# Shaping a nanobody against DnaA

Our target was DnaA from Actinomycetota, the protein that initiates bacterial chromosome replication. The sequence used may represent a single domain, and the site of interest spanned several helices and their neighbouring loops.

Here is the target: MELAEIKSRWNDVLDLLERENRVAWLAFFDARLVSLNESELKLSFIDAEKLSGAHNYAQVRKDSHRHALEAAIEEIFGVSIVIITE

And here is the starting nanobody: EVQLVESGGGLVQPGGSLRLSCAASGFTLSNIVNAWYRQAPGKGRELVAGISTDGFTRYADSVKGRFTISRDNAKNTLYLQMNSLRPEDTAVYYCAAIELDEERDYISGDYWGQGTLVTVSS

This is the structural model for those sequences.
């Protein structure tokens, strides 16, 4: 599986995540897909430094929310992917 | 009082453009995730576009390249610029703002406007 294949259906993954776990969806809503290597999908976020007073959702990217995203990916693509965040 | 008020909807011909506005009062839009949703008659509500606190934008595949979400922080107002409109874009468009309580892992604020109707028809 190539990164482009995941990118082409990423909205399907996020729509499923929103339906099943809206907190996890908010945590990963703005993820940028960086690379896919050996079933490890690397995500990046443009979280501003915590200097603006805006909510920073990085602290809710816990194991349970990450696992919800991995489950959504597996449902859409039928393959097991592990999420790595920068 | 927390309020989101949409405006800018109306009747437009295919290929035309509209700009929707969503004025927020009682809270600061840029502190939370903002989005536009739409609901066509007889169908479920769908996400059209979203904007994060840091300004990252995401679009439904059906509107990419035609719609642009933006936020004017000084006016506390969210916009949706809709270009190259099609009959299938006909829907009530809703402004939404969603606040997450990071420490308690739940949505602490889920704010919606009343909706503004967009009709794309000859």
């Amino acid at each position: 599986m190539e990164l482009a294949e995941i990118k082409s259906r990423w909205n399907d993954v996020l729509d499923l995540l929103e339906r099943e776990n809206r907190v996890a969806w908010l945590a990963f809503f703005d993820a940028r897909l960086v690379s896919l290597n050996e079933s490890e999908l690397k995500l990046s976020f443009i979280d501003a430094e915590k200097l603006s007073g805006a909510h920073n959702y990085a602290q809710v990217r816990k194991d349970s929310h990450r696992h919800a995203l991995e489950a959504a990916i597996e449902e859409i693509f039928g393959v097991s992917i592990v999420i790595i965040t920068e | 009082e927390v309020q989101l008020v949409e405006s800018g909807g109306g009747l437009v011909q295919p290929g035309g453009s509209l700009r929707l506005s969503c004025a927020a009062s009682g809270f600061t839009l840029s502190n939370i995730v903002n989005a536009w949703y739409r609901q066509a008659p007889g169908k479920g509500r769908e996400l059209v576009a979203g904007i994060s606190t840091d300004g990252f934008t995401r679009y439904a595949d059906s509107v990419k390249g035609r719609f642009t979400i933006s936020r004017d922080n000084a006016k506390n107002t969210l916009y949706l610029q809709m270009n190259s409109l099609r009959p299938e874009d006909t829907a009530v468009y809703y402004c939404a703002a969603i606040e997450l309580d990071e420490e308690r892992d739940y949505i602490s604020g889920d704010y919606w406007g009343q909706g503004t109707l967009v009709t794309v028809s000859s």

Numbering runs sequentially along each chain, without an antibody scheme. Every structure and binding change here was computed rather than measured. Each candidate was made from the running best, beginning with a design that had no reliable placement on the target.

## The CDR3 and CDR1 loops

We begin with I98D, in the binder's CDR3, which was predicted to impair binding. A branched hydrocarbon became a short acid, but neither design could be placed with confidence, so contacts could not explain the result.

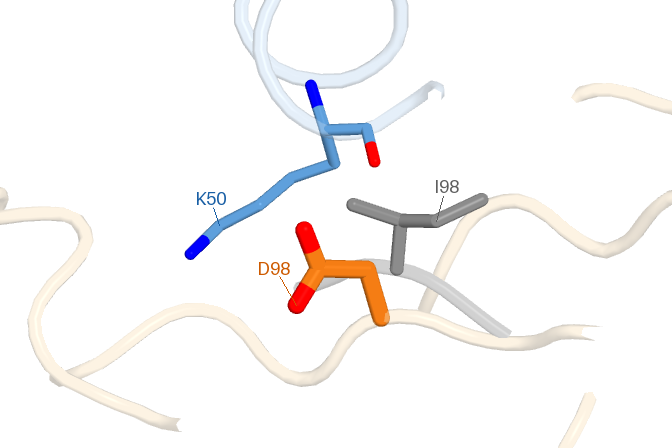
I98D near target Lys50, with the old binder laid onto the new pose, the old side chain gray, the new one orange and the target residue blue. Dashes in these pictures mark polar contacts in a single prediction; some don't hold up in repeat predictions, and the text doesn't count them.

With I98M, predicted binding was essentially unchanged. Methionine kept the position hydrophobic while adding flexibility. The pose remained uncertain, and the starting design stayed the running best.

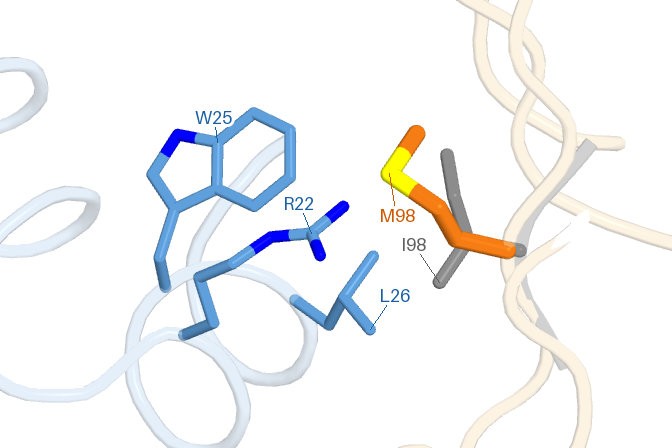
I98M with target Arg22, Trp25 and Leu26.

Further along CDR3, D105Y ranked lower. It exchanged a negative charge for a large aromatic ring, again without a dependable structure to interpret.

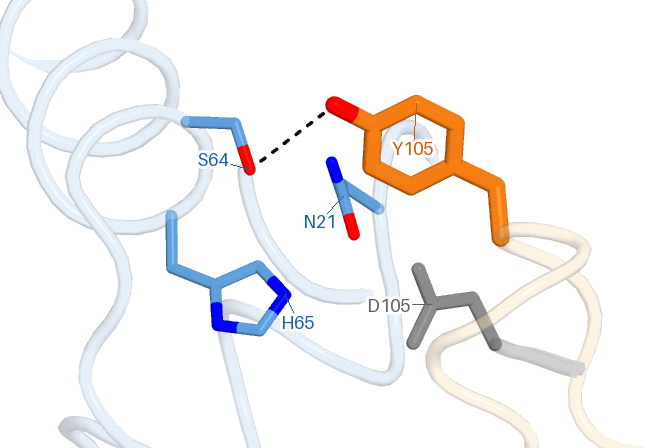
D105Y with target Asn21, Ser64 and His65, the old binder laid onto the new pose.

The candidate N31I/Y106W changed CDR1 and CDR3 together, and the predicted effect was negative. Both replacements added hydrophobic surface, yet the binder still found no settled position, and their effects could not be separated.

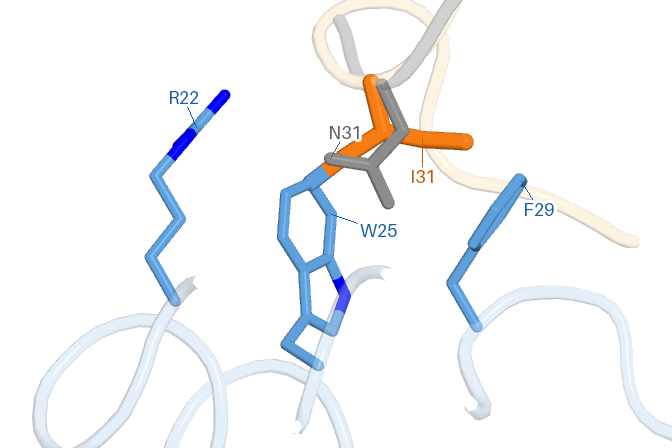
N31I with target Arg22, Trp25 and Phe29, the old binder laid onto the new pose.

## CDR2 and the target's loops

D54N, in CDR2, was predicted to improve binding and became the running best. Now we had a credible pose. Binder Asn54 hydrogen-bonded to target Asp30 and to the backbone of target Ile46, while resting against target Ala48. Consider how small that change was: asparagine has nearly the shape of aspartate, but it is neutral and can donate hydrogen bonds. It plausibly removed a repulsion between two acids and supplied a partner instead.

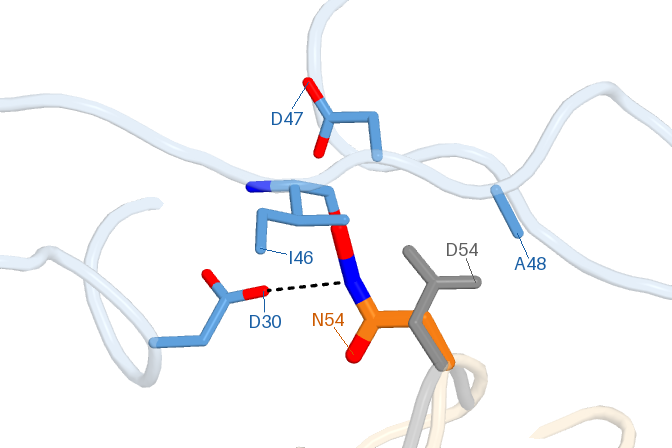
D54N with target Asp30, Ile46, Asp47 and Ala48.

At the same position, N54S ranked far lower. The pose that had held those hydrogen bonds was no longer dependable. Serine is neutral too, so removing the charge was apparently insufficient, and the amide's reach or shape probably mattered.

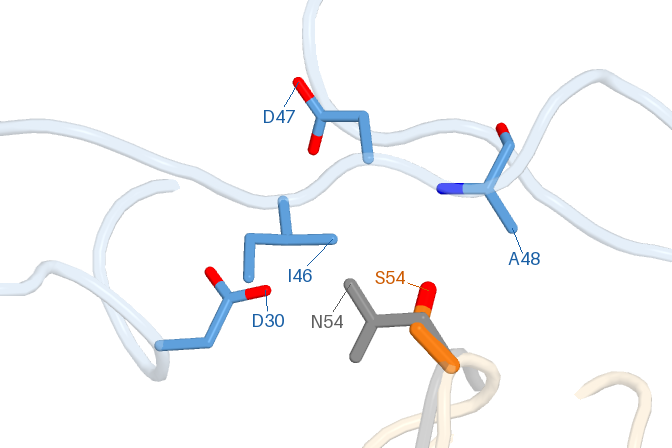
N54S laid onto the earlier pose, with target Asp30, Ile46, Asp47 and Ala48.

G50R/E103D was predicted to bind much more weakly. In CDR2, binder Gly50 had only grazed target Phe29, while Glu103 in CDR3 had no consistent partner. Afterwards the binder could not be placed reliably. Arginine may have crowded a space suited to glycine, although neither replacement was tried alone.

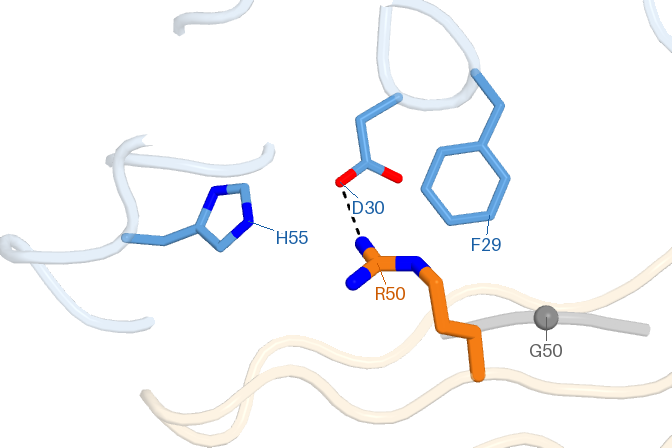
G50R with target Phe29, Asp30 and His55.

## CDR3 and the target's helices

L100Y, in CDR3, ranked lower. Binder Leu100 had nestled among target Val23, Leu26, Tyr57 and Val60, with its backbone hydrogen-bonded to target His55. Tyrosine kept only Val23, and binder Asn31 also lost its hold on target Gly53, Ala54 and His55. There were gains: binder Tyr37 and Asp105 formed hydrogen bonds to target Arg22 and His65, respectively, and binder Asn54 met target Leu51. These apparently did not repay the losses.

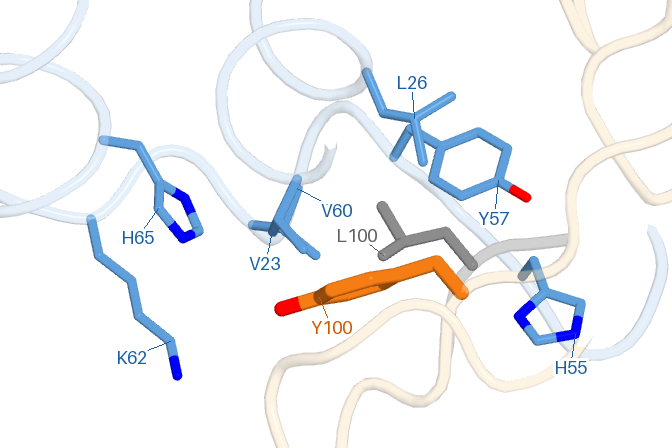
L100Y with target Val23, Leu26, His55, Tyr57 and Val60.

With D105I, predicted binding was greatly reduced. Binder Asp105 had formed a salt bridge with target Lys62 and leaned against target His65. Isoleucine offers neither a charge nor side-chain hydrogen bonds to that polar patch, which may be why the pose became uncertain.

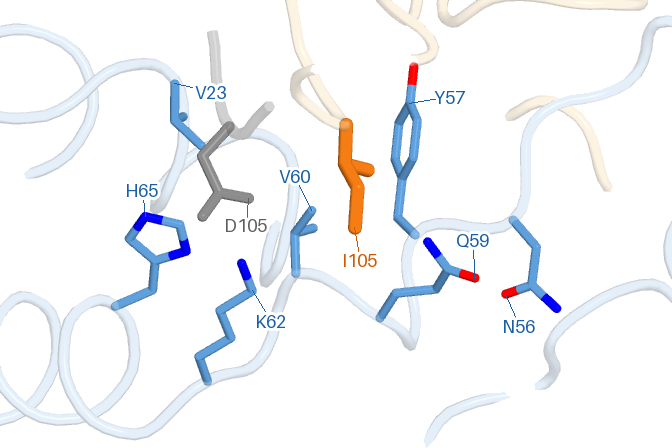
D105I laid onto the earlier pose, with target Val60, Lys62 and His65.

## Around target Phe29 and His65

I32L/R58F, spanning CDR1 and CDR2, ranked far lower. Binder Ile32 had only brushed target His55 and Tyr57, whereas binder Arg58 had lain against target Leu14 and Phe29. No convincing pose remained. Arginine's long, flexible chain can pack in ways a rigid ring cannot, but the change at position 32 could also have contributed.

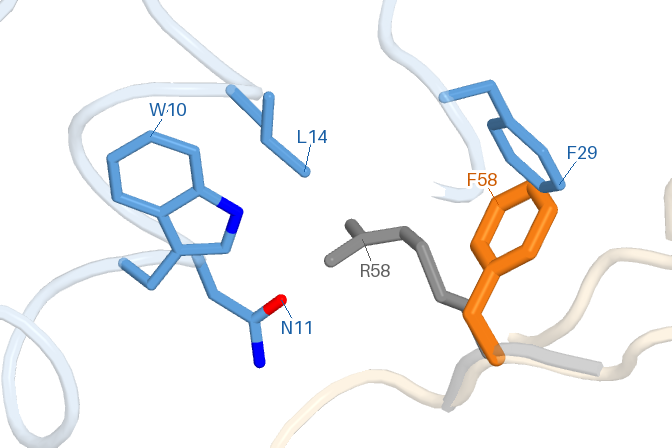
R58F laid onto the earlier pose, with target Trp10, Asn11, Leu14 and Phe29.

For F56N, in CDR2, the predicted effect was strongly negative. The ring of binder Phe56 had covered target Asp30 and Arg32, and with a small polar amide there, the placement became unreliable. The contacts did not tell us whether losing the ring or introducing the amide was responsible.

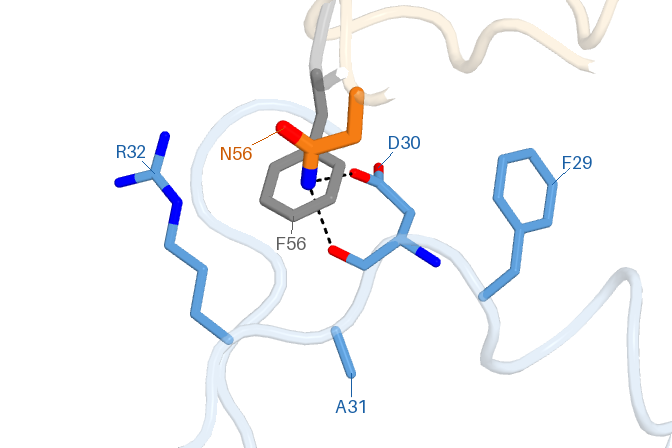
F56N with target Phe29, Asp30, Ala31 and Arg32.

Back in CDR3, D105L was predicted to impair binding severely. Like isoleucine, leucine could not pair with the charge of target Lys62, and no clear pose emerged. Tyrosine, isoleucine and leucine had now all ranked below aspartate, suggesting a preference for a small acid beside target Lys62 and His65.

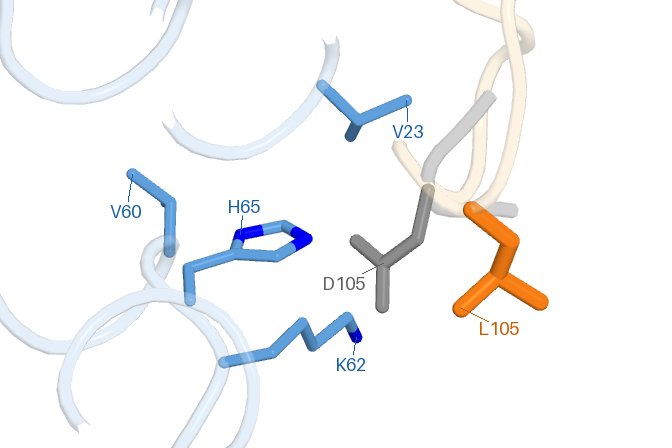
D105L with target Val23, Val60, Lys62 and His65.

## The CDR2 turn

F56G/Y106I ranked higher, and both replacements joined D54N in the running best. Binder Gly56 only skimmed target Asp30 and Ile46, while position 106 in CDR3 stayed at the fringe of target Val23. The interesting changes lay elsewhere. Binder Val33 settled onto target Phe29, and binder Ser52 gained packing and a hydrogen bond with target Asp30, while binder Asn31 released target Gly53, Ala54 and His55. Glycine's small size and backbone freedom may have let its neighbours approach in a way asparagine had not, but the credit belonged to the pair.

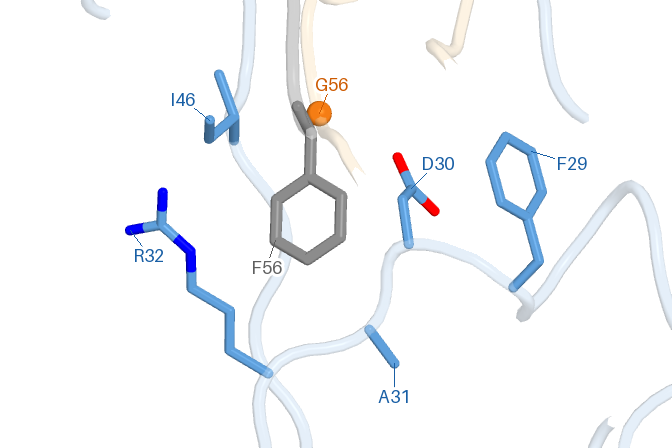
F56G with target Phe29, Asp30, Arg32 and Ile46.

G55N/R58A, both in CDR2, was predicted to bind far more weakly. Binder Gly55 had made only glancing contact with target Ile46, and alanine lacked the length that let binder Arg58 rest on target Leu14 and Phe29. Lost packing, a strained turn or both could explain why the pose became doubtful.

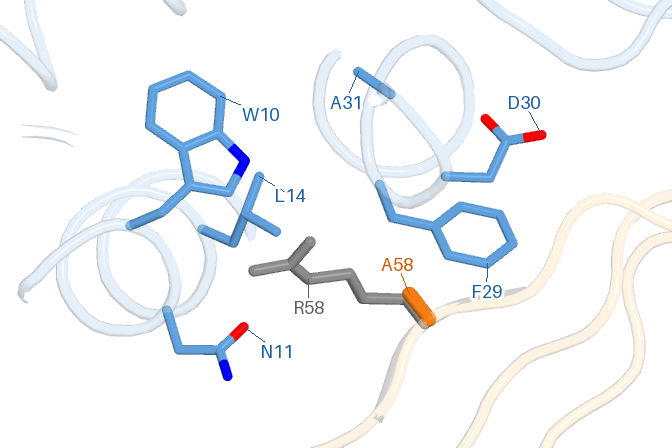
R58A laid onto the earlier pose, with target Trp10, Asn11, Leu14 and Phe29.

N54S came up again in this new background, and predicted binding was sharply reduced. By now binder Asn54 made only light contact with target Ile46, Ala48, Leu51 and Gln59, yet serine once more left the binder without a reliable position. Such faint contacts did not explain so large an effect.

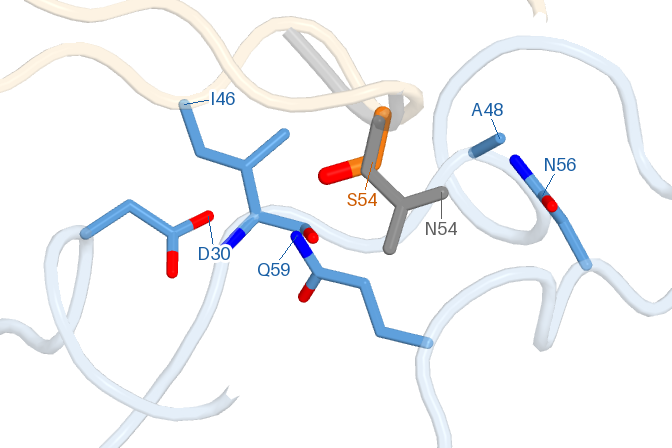
N54S laid onto the earlier pose, with target Asp30, Ile46, Ala48 and Gln59.

G56Y had a negative predicted effect. The new ring lay against target Asp30 and Ile46, binder Leu100 regained target Leu26, and binder Glu102 engaged target His55 and Tyr57. However, binder Val33 left target Phe29, binder Ser52 lost its hydrogen bond to target Asp30, and binder Asp61 parted from target Asn11. Notice that restoring a ring undid contacts that had arrived with glycine, which suggested that bulk here came at its neighbours' expense.

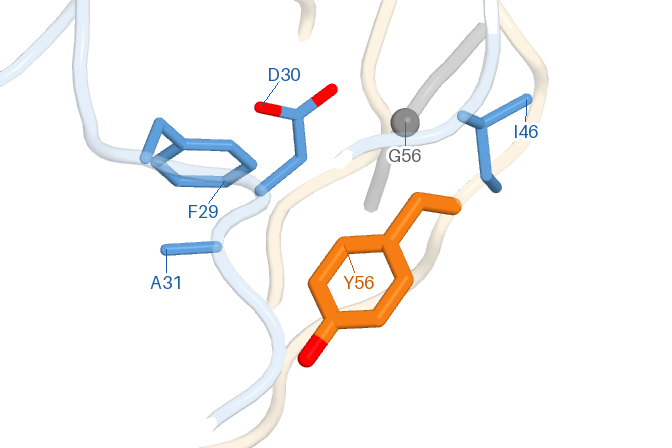
G56Y with target Phe29, Asp30, Ala31 and Ile46.

## CDR3 beside target Arg22 and Val23

I98W ranked lower. Binder Ile98 had sat against target Arg22 and Leu26, and tryptophan kept both while reaching target Trp25. This candidate also gained a salt bridge from binder Asp105 to target Lys62, and packing between binder Ile107 and target Arg22. The contacts therefore did not explain the decline, a reminder that touching more need not mean fitting better.

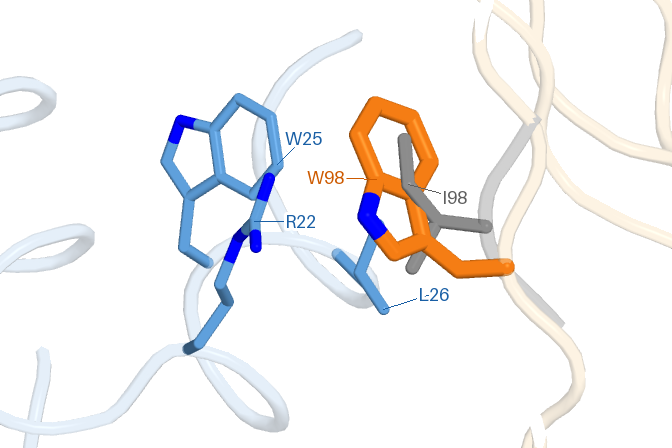
I98W with target Arg22, Trp25 and Leu26.

L100Y, now tried with F56G/Y106I in place, was predicted to bind much more tightly and became the running best. Leucine and tyrosine both rested on target Val23. Binder Tyr37, in the framework, gained a hydrogen bond to target Arg22, and binder Ile107 moved from target Val23 to Arg22.

Why the reversal? The Tyr37 bond had appeared on the earlier attempt too, so it could not be the whole answer. The likelier difference was the cost. Earlier, tyrosine had displaced a broad set of contacts made by binder Leu100 and Asn31. In this background those were already gone, leaving little to sacrifice.

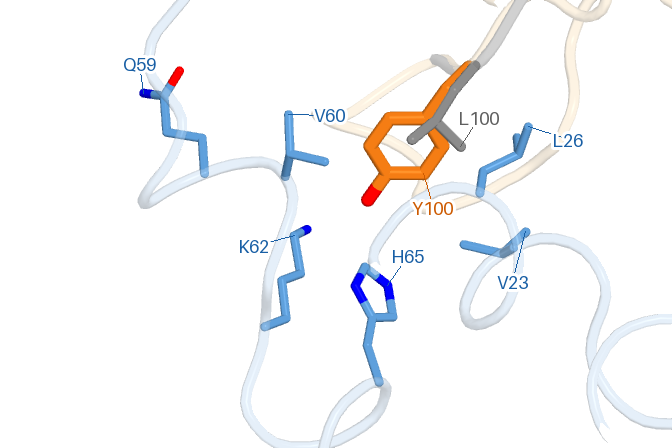
L100Y with target Val23, Leu26, Gln59, Val60, Lys62 and His65.

Y100R ranked far lower. Arginine found no lasting partner in place of target Val23, the pose shifted, and binder Ser52 lost its packing against target Asp30. A charged side chain probably suited this hydrophobic spot less well than either leucine or tyrosine.

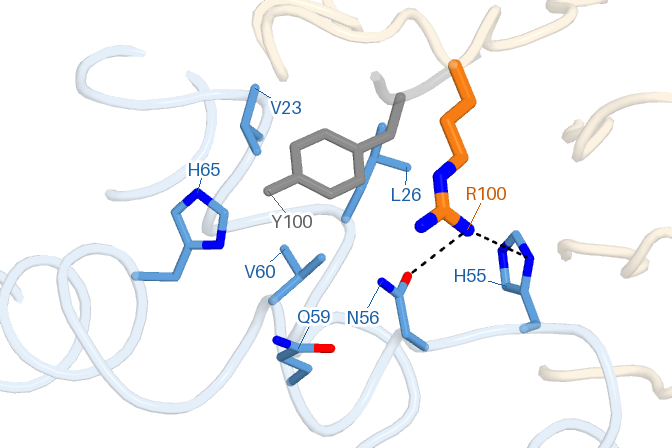
Y100R with target Val23, Leu26, His55, Val60 and His65.

## What this target wants from a binder

The best design overall carried D54N/F56G/L100Y/Y106I. It ranked far higher than the start and had a confidently predicted interface.

Here is its sequence: EVQLVESGGGLVQPGGSLRLSCAASGFTLSNIVNAWYRQAPGKGRELVAGISTNGGTRYADSVKGRFTISRDNAKNTLYLQMNSLRPEDTAVYYCAAIEYDEERDIISGDYWGQGTLVTVSS

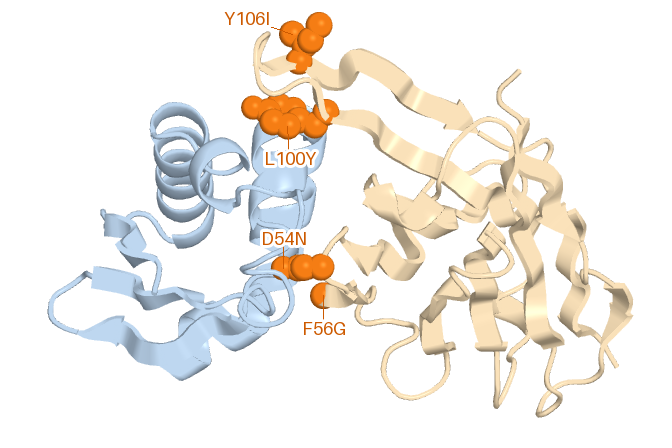
The whole final complex, with the target pale blue, the binder pale orange and the side chains that differ from the start as orange spheres.

So what did the predictions favor? First, they favored covering the target's hydrophobic patch. Binder Val33 lay on target Leu26 and Phe29, binder Leu47 on target Trp25, and the long chain of binder Arg58 on target Leu14 and Phe29. From CDR3, Ile98 and Ile107 met target Arg22 and Leu26, while Tyr100 covered target Val23.

Second, they favored polar partners around that patch. Binder Tyr37 hydrogen-bonded to target Glu18 and Arg22, and binder Asp110 formed a salt bridge with that same arginine. Binder Ser52, Asp61 and Asp105 hydrogen-bonded to target Asp30, Asn11 and His65, respectively, while the backbones of binder Tyr59 and Glu102 held target Asn11 and Lys62. Many of these positions were never varied, so their importance rested on the modelled structure alone.

Among the binder positions that were varied, the predictions favored a neutral amide at 54, even though Asn54 ended up against target Tyr57, without its original hydrogen bonds. They also favored glycine at 56 alongside isoleucine at 106, a medium-sized hydrophobic residue at 98, aspartate at 105, and tyrosine at 100 once F56G/Y106I was present. They disfavored aspartate or serine at 54, asparagine or tyrosine at 56, aspartate or tryptophan at 98, arginine at 100, bulky uncharged residues at 105, and the paired replacements that removed Gly50 or Arg58. Above all, the predicted value of a replacement could depend on its surroundings, so one that ranked lower was worth another look after the interface had changed.